The starting design is an antibody Fv that sits across a charged patch of strands and loops on its target, the protein with UniProt accession F1RD40.

Target sequence: FNISVQSGYEAISQELCVVTCLKDLTSVVDIKTSSRPAMIGSLTDGSTETFWESGDEDKNKTKSITISCVKGINASYVSVHVDNSRDIGNKVTSMIFLCGKAVEDLCRIKQIDLDSRHMGWVTSELPGGDHHVIKIELKGPENTLRVRQVKVLGWKEGESIKIAGQISASVAQQKNCEA

Starting design: VH: QVQLVQSGAEVKKPGASVKVSCKASGYTFTSYDIHWVRQATGQGLEWMGWMTPYSGQTYYAQKFQGRVTMTRNTSISTAYMELSSLRSEDTAVYYCAREGFDYPYFDYWGQGTTVTVSS VL: QSVLTQPPSVSAAPGQKVTISCSGSSSNIGDTYVHWYQQLPGTAPKLLIYVNNKRPSGIPDRFSGSKSGTSATLGITGLQTGDEADYYCATYDSSLSAGVVFGGGTKLTVL

Computed backbone of the complex, before any changes:
């Protein structure tokens, strides 16, 4: 299939799949941290003035944020906001992004290294396919570290929106949307 | 399959020391912290401390500071807890427990070692 | 006196529901994850619930956990005589740095 076979609105036969229309899914995913779960609200409150700070119960374990998606929630991007210029004693200098069907089946997607003055969002595109768990492993030079926001972008299965020139249960737009 | 197998029961006199072993199998011993927890007859669980097999780092509950030593031998995947200056109040079952990889819960426990301190 | 407070005993008939409370403080239940252990008579403790509400493989869904503020609750539905045991909550306590605290334990009797 290719774009030339969308000779009109064949895909509109009745289910629209919009690959480029991503939604903020942060409020509908489950977010857990390796420590200090009482501070998880600071990751999702929409403010970069609040923070989650890792706790002593992490000890030697990797500090992390784990995001779990229920069936029908498809995450495409995950973004993490840190501020090493303000969080001088709690810097994040490395993030490793993992995903998979369950916490025991995670595969490493990428590592992003941050300089000691980084301020802003760090975003990872998630691979296509059926994954329900995203894990972000965090490293820094100090015993504790801070993260100020997390966002998850993606789409919900069964949601349709109307777009010009697209959609069918069995045509090329299905392949593009499903990919 | 994960197992923690502890040494056998001990009878000691007051003032003596006891060293309990906990042999791990079925997993990478150096990747998981080991805790020691005791339980006197008819009583609840009392946490004693933890030891990180990777480095040998320890942390002891204040009550046992100065009397307890937690060690390991990584070549035989074995953790040890030694309690000195024993008193009758130290009569209890002593457990080793493995801390989970991802979060600080105890996912596997040894069978327990009864230590009796009597004159 | 244990740092985490549990009722000393609870009881209910087979098939009924019971809850076991665990009261702590901002430095333990309020700040860290809560875990629950089951100790059947004459045996070592066994992990029952971890990270507030997760069940390890092999634990049936009639066991549940929850946490609110500085308190946690273990729920057991469809009680069976084999559920007679002592139940303990546990957390880390941030005022102890890397120390662990247990509840005093709750003896469940199925009548």
């Amino acid at each position: 299939f290719n774009i030339s076979v969308q000779s009109g609105y064949e895909a509109i036969s009745q289910e629209l799949c919009v690959v480029t229309c991503l939604k903020d899914l942060t409020s509908v995913v489950d977010i857990k941290t390796s420590s200090r779960p009482a501070m998880i609200g600071s990751l999702t409150d929409g403010s970069t003035e609040t923070f989650w700070e890792s706790g002593d119960e992490d000890k030697n374990k990797t500090k992390s944020i784990t995001i779990s998606c229920v069936k029908g929630i498809n995450a495409s991007y995950v973004s993490v906001h840190v501020d090493n210029s303000r969080d001088i004693g709690n810097k994040v200098t490395s993030m490793i992004f993992l995903c998979g069907k369950a916490v025991e089946d995670l595969c490493r997607i990428k590592q992003i290294d941050l300089d000691s003055r980084h301020m802003g969002w760090v975003t990872s595109e998630l691979p296509g396919g059926d994954h329900h768990v995203i894990k972000i492993e965090l490293k820094g030079p100090e015993n504790t570290l801070r993260v100020r926001q997390v966002k998850v972008l993606g789409w919900k299965e069964g949601e349709s929106i109307k777009i010009a020139g697209q959609i069918s249960a069995s045509v090329a737009q299905q392949k593009n949307c499903e990919a | 399959q994960v197992q923690l197998v502890q040494s056998g029961a001990e009878v000691k006199k007051p003032g003596a020391s006891v060293k309990v072993s906990c042999k791990a199998s079925g997993y990478t011993f150096t990747s998981y912290d080991i805790h020691w927890v005791r339980q006197a007859t008819g009583q609840g669980l009392e946490w004693m401390g933890w030891m990180t097999p990777y480095s040998g780092q320890t942390y002891y509950a204040q009550k046992f500071q100065g009397r307890v030593t937690m060690t390991r031998n990584t070549s035989i995947s074995t953790a040890y807890m030694e309690l000195s200056s024993l008193r009758s109040e130290d009569t209890a079952v002593y457990y080793c427990a493995r801390e989970g990889f991802d979060y600080p819960y105890f996912d596997y426990w040894g069978q327990g070692t009864t230590v009796t301190v009597s004159s | 006196q244990s740092v985490l407070t549990q009722p000393p005993s609870v009881s209910a008939a087979p098939g009924q529901k019971v809850t076991i409370s665990c009261s702590g403080s901002s430095s333990n239940i309020g700040d860290t994850y809560v875990h629950w252990y089951q100790q059947l008579p004459g045996t070592a403790p066994k992990l029952l619930i971890y990270v507030n509400n997760k069940r390890p493989s092999g634990i049936p869904d009639r066991f549940s956990g929850s946490k609110s503020g500085t308190s946690a609750t273990l729920g057991i539905t469809g009680l069976q005589t084999g559920d007679e045991a002592d139940y303990y909550c546990a957390t880390y306590d941030s005022s102890l740095s890397a120390g662990v605290v247990f509840g005093g334990g709750t003896k469940l009797t199925v009548l």

All structures and outcomes here are computed, and none has been confirmed by experiment. Binder residues are marked HC (heavy chain) or LC (light chain), and numbering is sequential along each chain.

HC Asp33 and HC Glu99 form salt bridges with target Lys59, against which HC Trp50 packs, and HC Glu99 also pairs with target Lys61. LC Tyr92 meets the same loop at target Glu57 and Lys59. LC Asp31 pairs with target Arg36, while LC Tyr33 rests on target Thr33 and Pro37.

Round 1 makes HC Asp33→Glu + LC Asn53→Glu, and predicted affinity falls. Beforehand, HC Asp33 pairs with target Lys59 and LC Asn53 only grazes target Lys32. The variant cannot be placed reliably on the target, so its contacts offer no explanation, and neither substitution can be blamed alone.

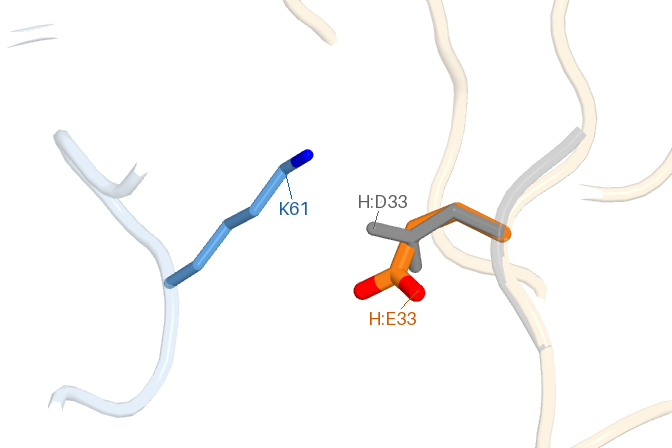
HC Asp33→Glu near target Lys61, with the old binder laid onto the new pose, the old side chain gray, the new one orange and the target blue. Each close-up shows one of several predicted models, with close polar atoms joined by dashes; the text follows the consensus of the predictions, so the two can differ.

Round 2 makes HC Thr52→Asn + LC Val51→Asp, a pair that is predicted to be helpful. In CDR-L2, valine only leans on target Lys32, whereas aspartate keeps that packing and adds a salt bridge. HC position 52 goes from brushing target Asn60 to having no steady contact. Elsewhere, HC Asp102 now pairs with target Lys135, and LC Lys54 with target Asp30. Better charge matching is a plausible cause, though the two effects are not separated. Both substitutions enter the parent sequence, the running best on which each variant is built.

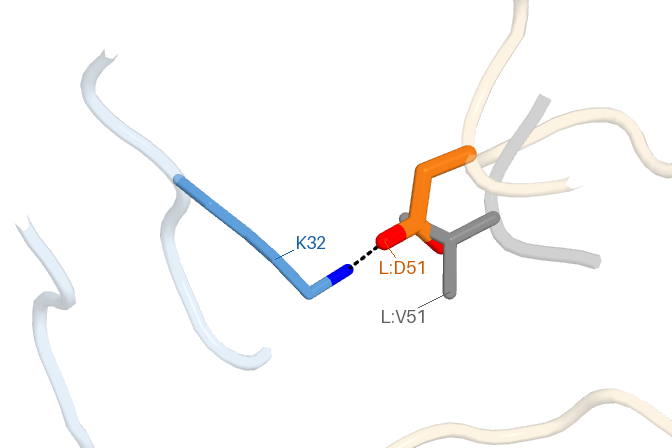
LC Val51→Asp beside target Lys32.

With HC Gln57→Asp in round 3, predicted affinity rises sharply. This CDR-H2 position hydrogen-bonds to target Asn60 both before and after. The gains lie elsewhere: HC Asp33 pairs with target Lys61, and HC Phe101 makes a backbone hydrogen bond to target Lys32 and settles against target Thr66. A shorter, acidic side chain may seat the antibody better against the lysine-bearing loop. The substitution is kept.

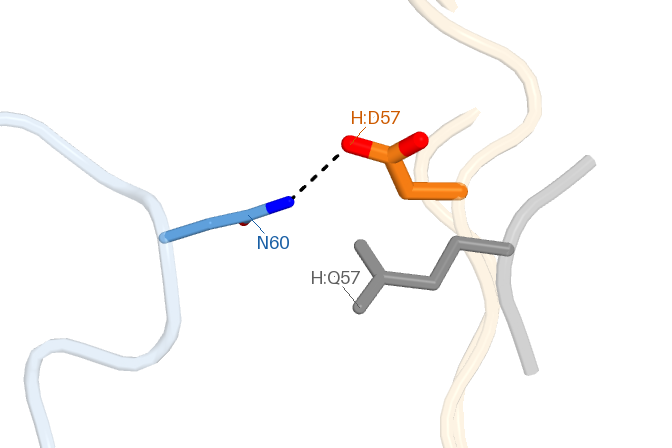
HC Gln57→Asp beside target Asn60.

Round 4 tries LC Tyr33→Ser, which is predicted to be very harmful. In the parent sequence, this CDR-L1 tyrosine lies against target Lys32 and Pro37 and hydrogen-bonds to the backbone of target Thr33. Serine is probably too small to do either job, although the variant's pose is too uncertain to confirm this.

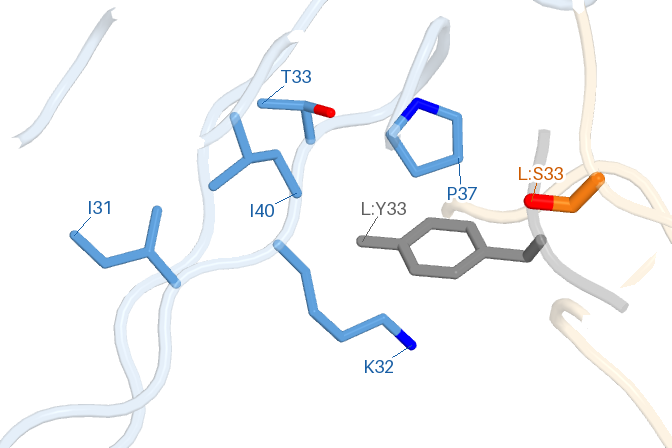
LC Tyr33→Ser with target Lys32, Thr33 and Pro37.

In round 5, HC Asp33→Gln makes predicted affinity fall. The CDR-H1 aspartate pairs with both target Lys59 and Lys61, while neutral glutamine only skims Lys61. HC Trp50 and HC Glu99 also lose interactions with target Lys59, and a new backbone hydrogen bond between LC Asp31 and target Ala38 does not compensate. The negative charge appears to matter, and aspartate stays.

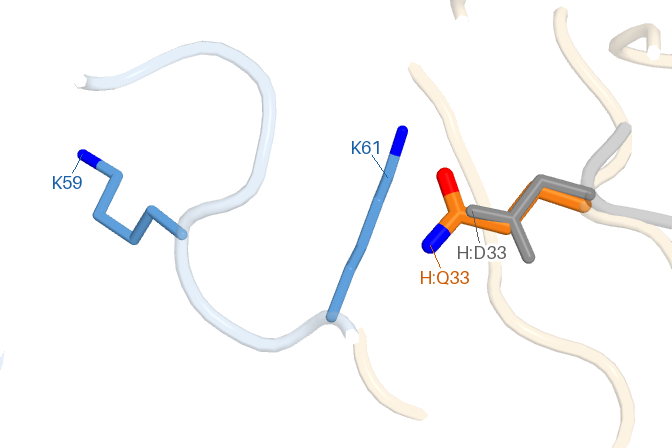
HC Asp33→Gln with target Lys59 and Lys61.

Round 6 brings LC Tyr92→Met, and predicted affinity is about unchanged. The CDR-L3 tyrosine lies against target Asp56 and Glu57 and hydrogen-bonds to the Asp56 backbone, while methionine retains only the Glu57 contact. Salt bridges to target Lys61 and Arg36 are lost elsewhere, and LC Ala98 gains packing against target Lys59. The contacts do not explain why these losses cost so little. The parent sequence keeps tyrosine.

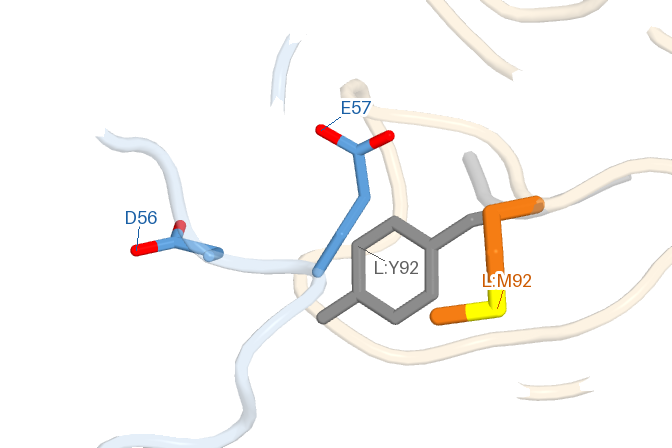
LC Tyr92→Met with target Asp56 and Glu57.

HC Trp50→Gln, in round 7, is predicted to be helpful. Glutamine lies against target Lys59 as tryptophan does, and its CDR-H2 neighbor HC Tyr59 now joins it. HC Asp33 gains packing against target Lys61, and LC Tyr92 adds a hydrogen bond to target Asp56. The smaller side chain may let the target loop fit more closely, even though HC Asp33 and HC Glu99 give up their salt bridges to target Lys59. Glutamine is carried forward.

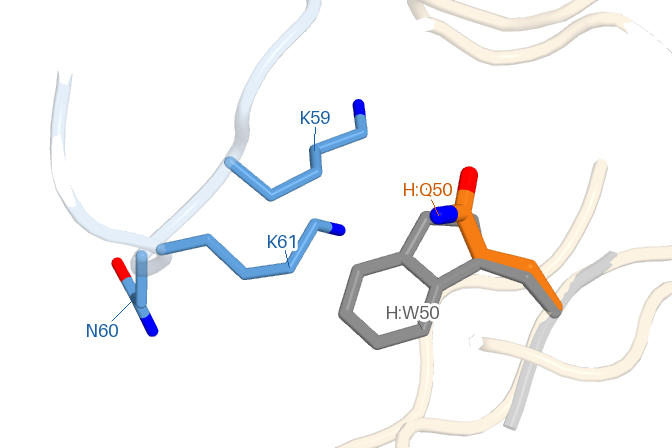
HC Trp50→Gln with target Lys59, Asn60 and Lys61.

Round 8 tries LC Tyr33→Leu, and predicted affinity falls steeply. Leucine still meets target Pro37 but loses the packing against target Lys32 and the hydrogen bond to the target Thr33 backbone. Heavy chain contacts rearrange too, with HC Asp33 losing its salt bridge to target Lys61. Together with the serine result, this suggests that neither a hydroxyl nor hydrophobic bulk is enough alone. Tyrosine, which carries its hydroxyl at the end of a broad ring, stays.

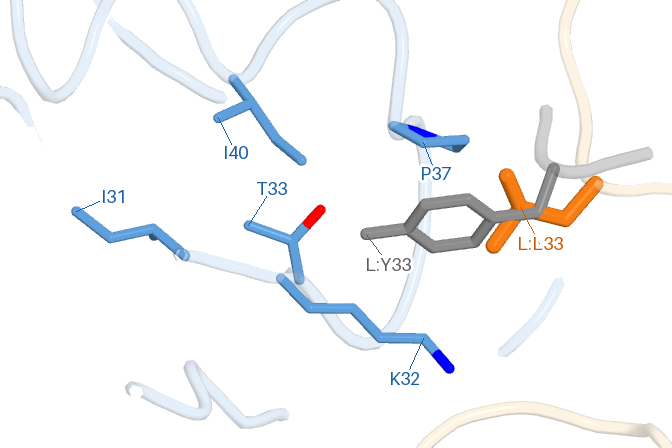
LC Tyr33→Leu with target Lys32, Thr33 and Pro37.

In round 9, LC Thr32→Arg is predicted to be harmless, with no real gain. The CDR-L1 threonine hardly reaches target Pro37 and Glu57. Arginine forms salt bridges with target Asp56 and Glu57, but it also brings its positive charge close to target Arg36, and LC Tyr92 loses its bond to the target Asp56 backbone. These effects may cancel, and the substitution is not kept.

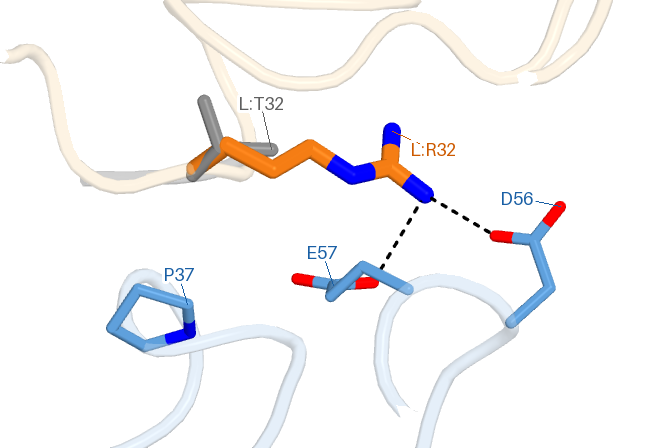
LC Thr32→Arg with target Pro37, Asp56 and Glu57.

Round 10 makes LC Thr32→Gln, which is predicted to be harmful. Glutamine gains a hydrogen bond to target Glu57, but HC Tyr103 loses its own bond to that residue and shifts from target Ser34 to Pro37. LC Tyr92 again lets go of the target Asp56 backbone. Glutamine seems to displace existing contacts without supplying a salt bridge in return, and it is dropped.

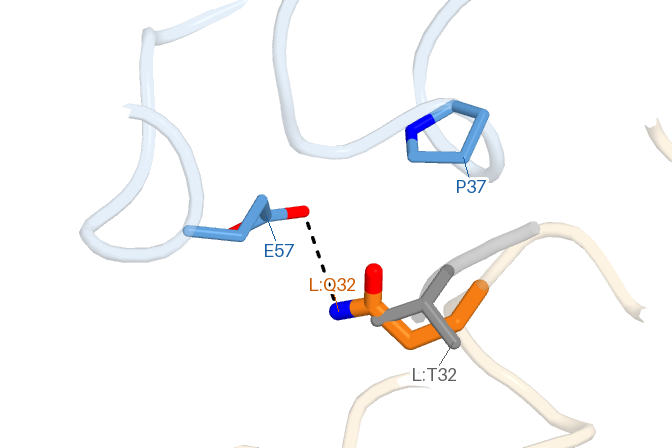
LC Thr32→Gln with target Pro37 and Glu57.

With LC Thr32→Lys in round 11, predicted affinity rises slightly. Like arginine, lysine pairs with target Asp56 and Glu57, but its more compact charged group shows no close approach to target Arg36, which may account for the difference. LC Ser94 gains a hydrogen bond to target Asp56 as LC Tyr92 loses its bonds there, a trade that perhaps limits the benefit. Lysine joins the parent sequence.

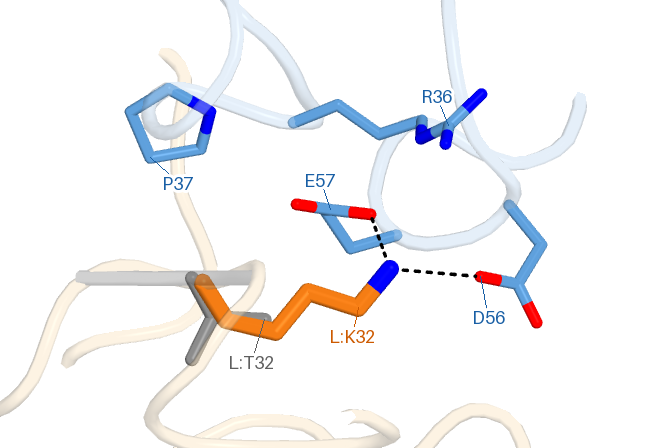
LC Thr32→Lys with target Arg36, Pro37, Asp56 and Glu57.

Round 12 tests LC Tyr92→Lys, and predicted affinity falls. Tyrosine now spans target Asp56, Glu57 and Lys59 and hydrogen-bonds to Lys59. Lysine touches only Glu57 and forms no salt bridge, while HC Gln50 and HC Tyr59 come away from target Lys59. Since methionine is tolerated in an earlier parent sequence, the problem may be less the missing ring than added positive charge near target Lys59 and LC Lys32. Tyrosine is retained.

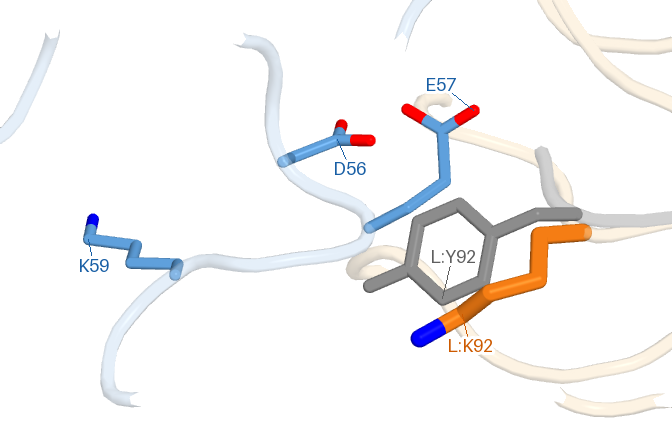
LC Tyr92→Lys with target Asp56, Glu57 and Lys59.

HC Asp102→Glu, in round 13, leaves predicted affinity roughly level. Either acid at this CDR-H3 position hydrogen-bonds to target Ser64 and pairs with target Lys135. The longer glutamate adds packing against that lysine to no evident benefit, so aspartate remains.

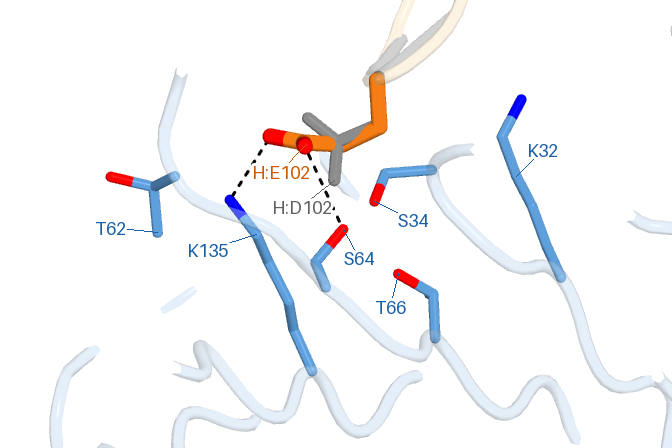
HC Asp102→Glu among target residues including Ser64, Thr66 and Lys135.

Round 14 combines HC Tyr59→Trp + LC Lys54→Arg and is predicted to be harmful. Tryptophan keeps the contact with target Lys59 and extends to target Asn60, but HC Gln50 loses its packing against that lysine. In CDR-L2, arginine trades the salt bridge with target Asp30 for glancing contacts. Either substitution could be responsible, and neither is kept.

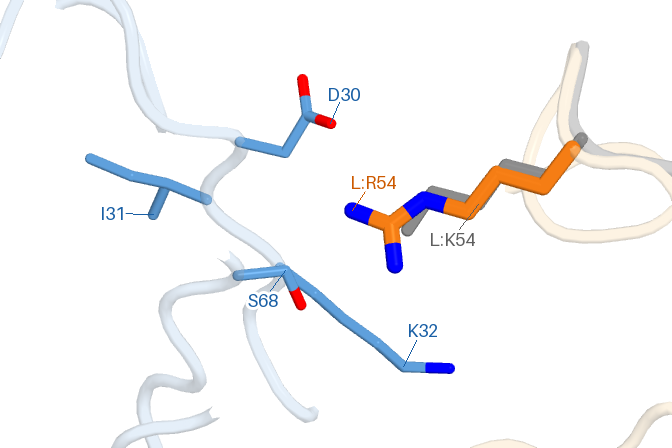
LC Lys54→Arg with target Asp30, Ile31, Lys32 and Ser68.

The best design overall is the parent sequence from round 11, carrying HC Trp50→Gln + HC Thr52→Asn + HC Gln57→Asp + LC Thr32→Lys + LC Val51→Asp. Its predicted affinity is far above that of the starting design, and its interface is modelled with confidence.

Final design: VH: QVQLVQSGAEVKKPGASVKVSCKASGYTFTSYDIHWVRQATGQGLEWMGQMNPYSGDTYYAQKFQGRVTMTRNTSISTAYMELSSLRSEDTAVYYCAREGFDYPYFDYWGQGTTVTVSS VL: QSVLTQPPSVSAAPGQKVTISCSGSSSNIGDKYVHWYQQLPGTAPKLLIYDNNKRPSGIPDRFSGSKSGTSATLGITGLQTGDEADYYCATYDSSLSAGVVFGGGTKLTVL

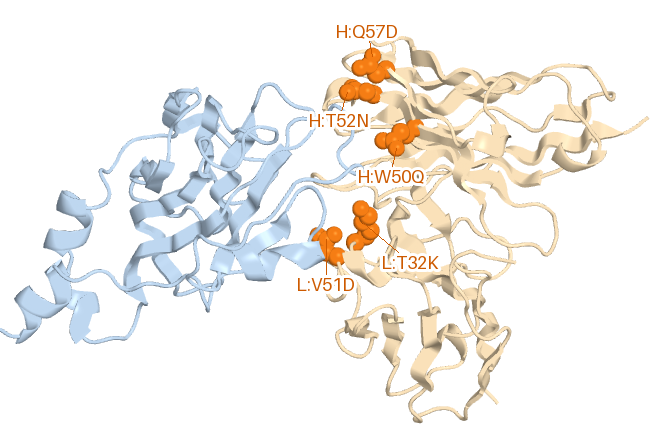
The whole final complex, with the target pale blue, the binder pale orange and the side chains that differ from the start as orange spheres.

The predictions favor a binder that matches this target's charges locally. That means acids at HC 33 and HC 99 for target Lys61, at LC 31 for target Arg36, and at HC 102, where either length serves, for target Lys135. Aspartate at LC 51 suits target Lys32, though its benefit is seen only alongside HC Asn52. Lysines fit at LC 54, facing target Asp30, and by a slight margin at LC 32, facing target Asp56 and Glu57. Around target Lys59 and Asn60, the predictions prefer aspartate at HC 57, the largest single gain, and glutamine over tryptophan at HC 50.

Aromatic side chains supply much of the packing. LC Tyr33 is the most sensitive position tested, while HC Phe101 and HC Tyr103 lie against the target but are never varied. The predictions argue against a small or aliphatic residue at LC 33, glutamine at HC 33 or LC 32, and lysine at LC 92. They also disfavor the pairs HC Asp33→Glu + LC Asn53→Glu and HC Tyr59→Trp + LC Lys54→Arg, mild as those substitutions may look.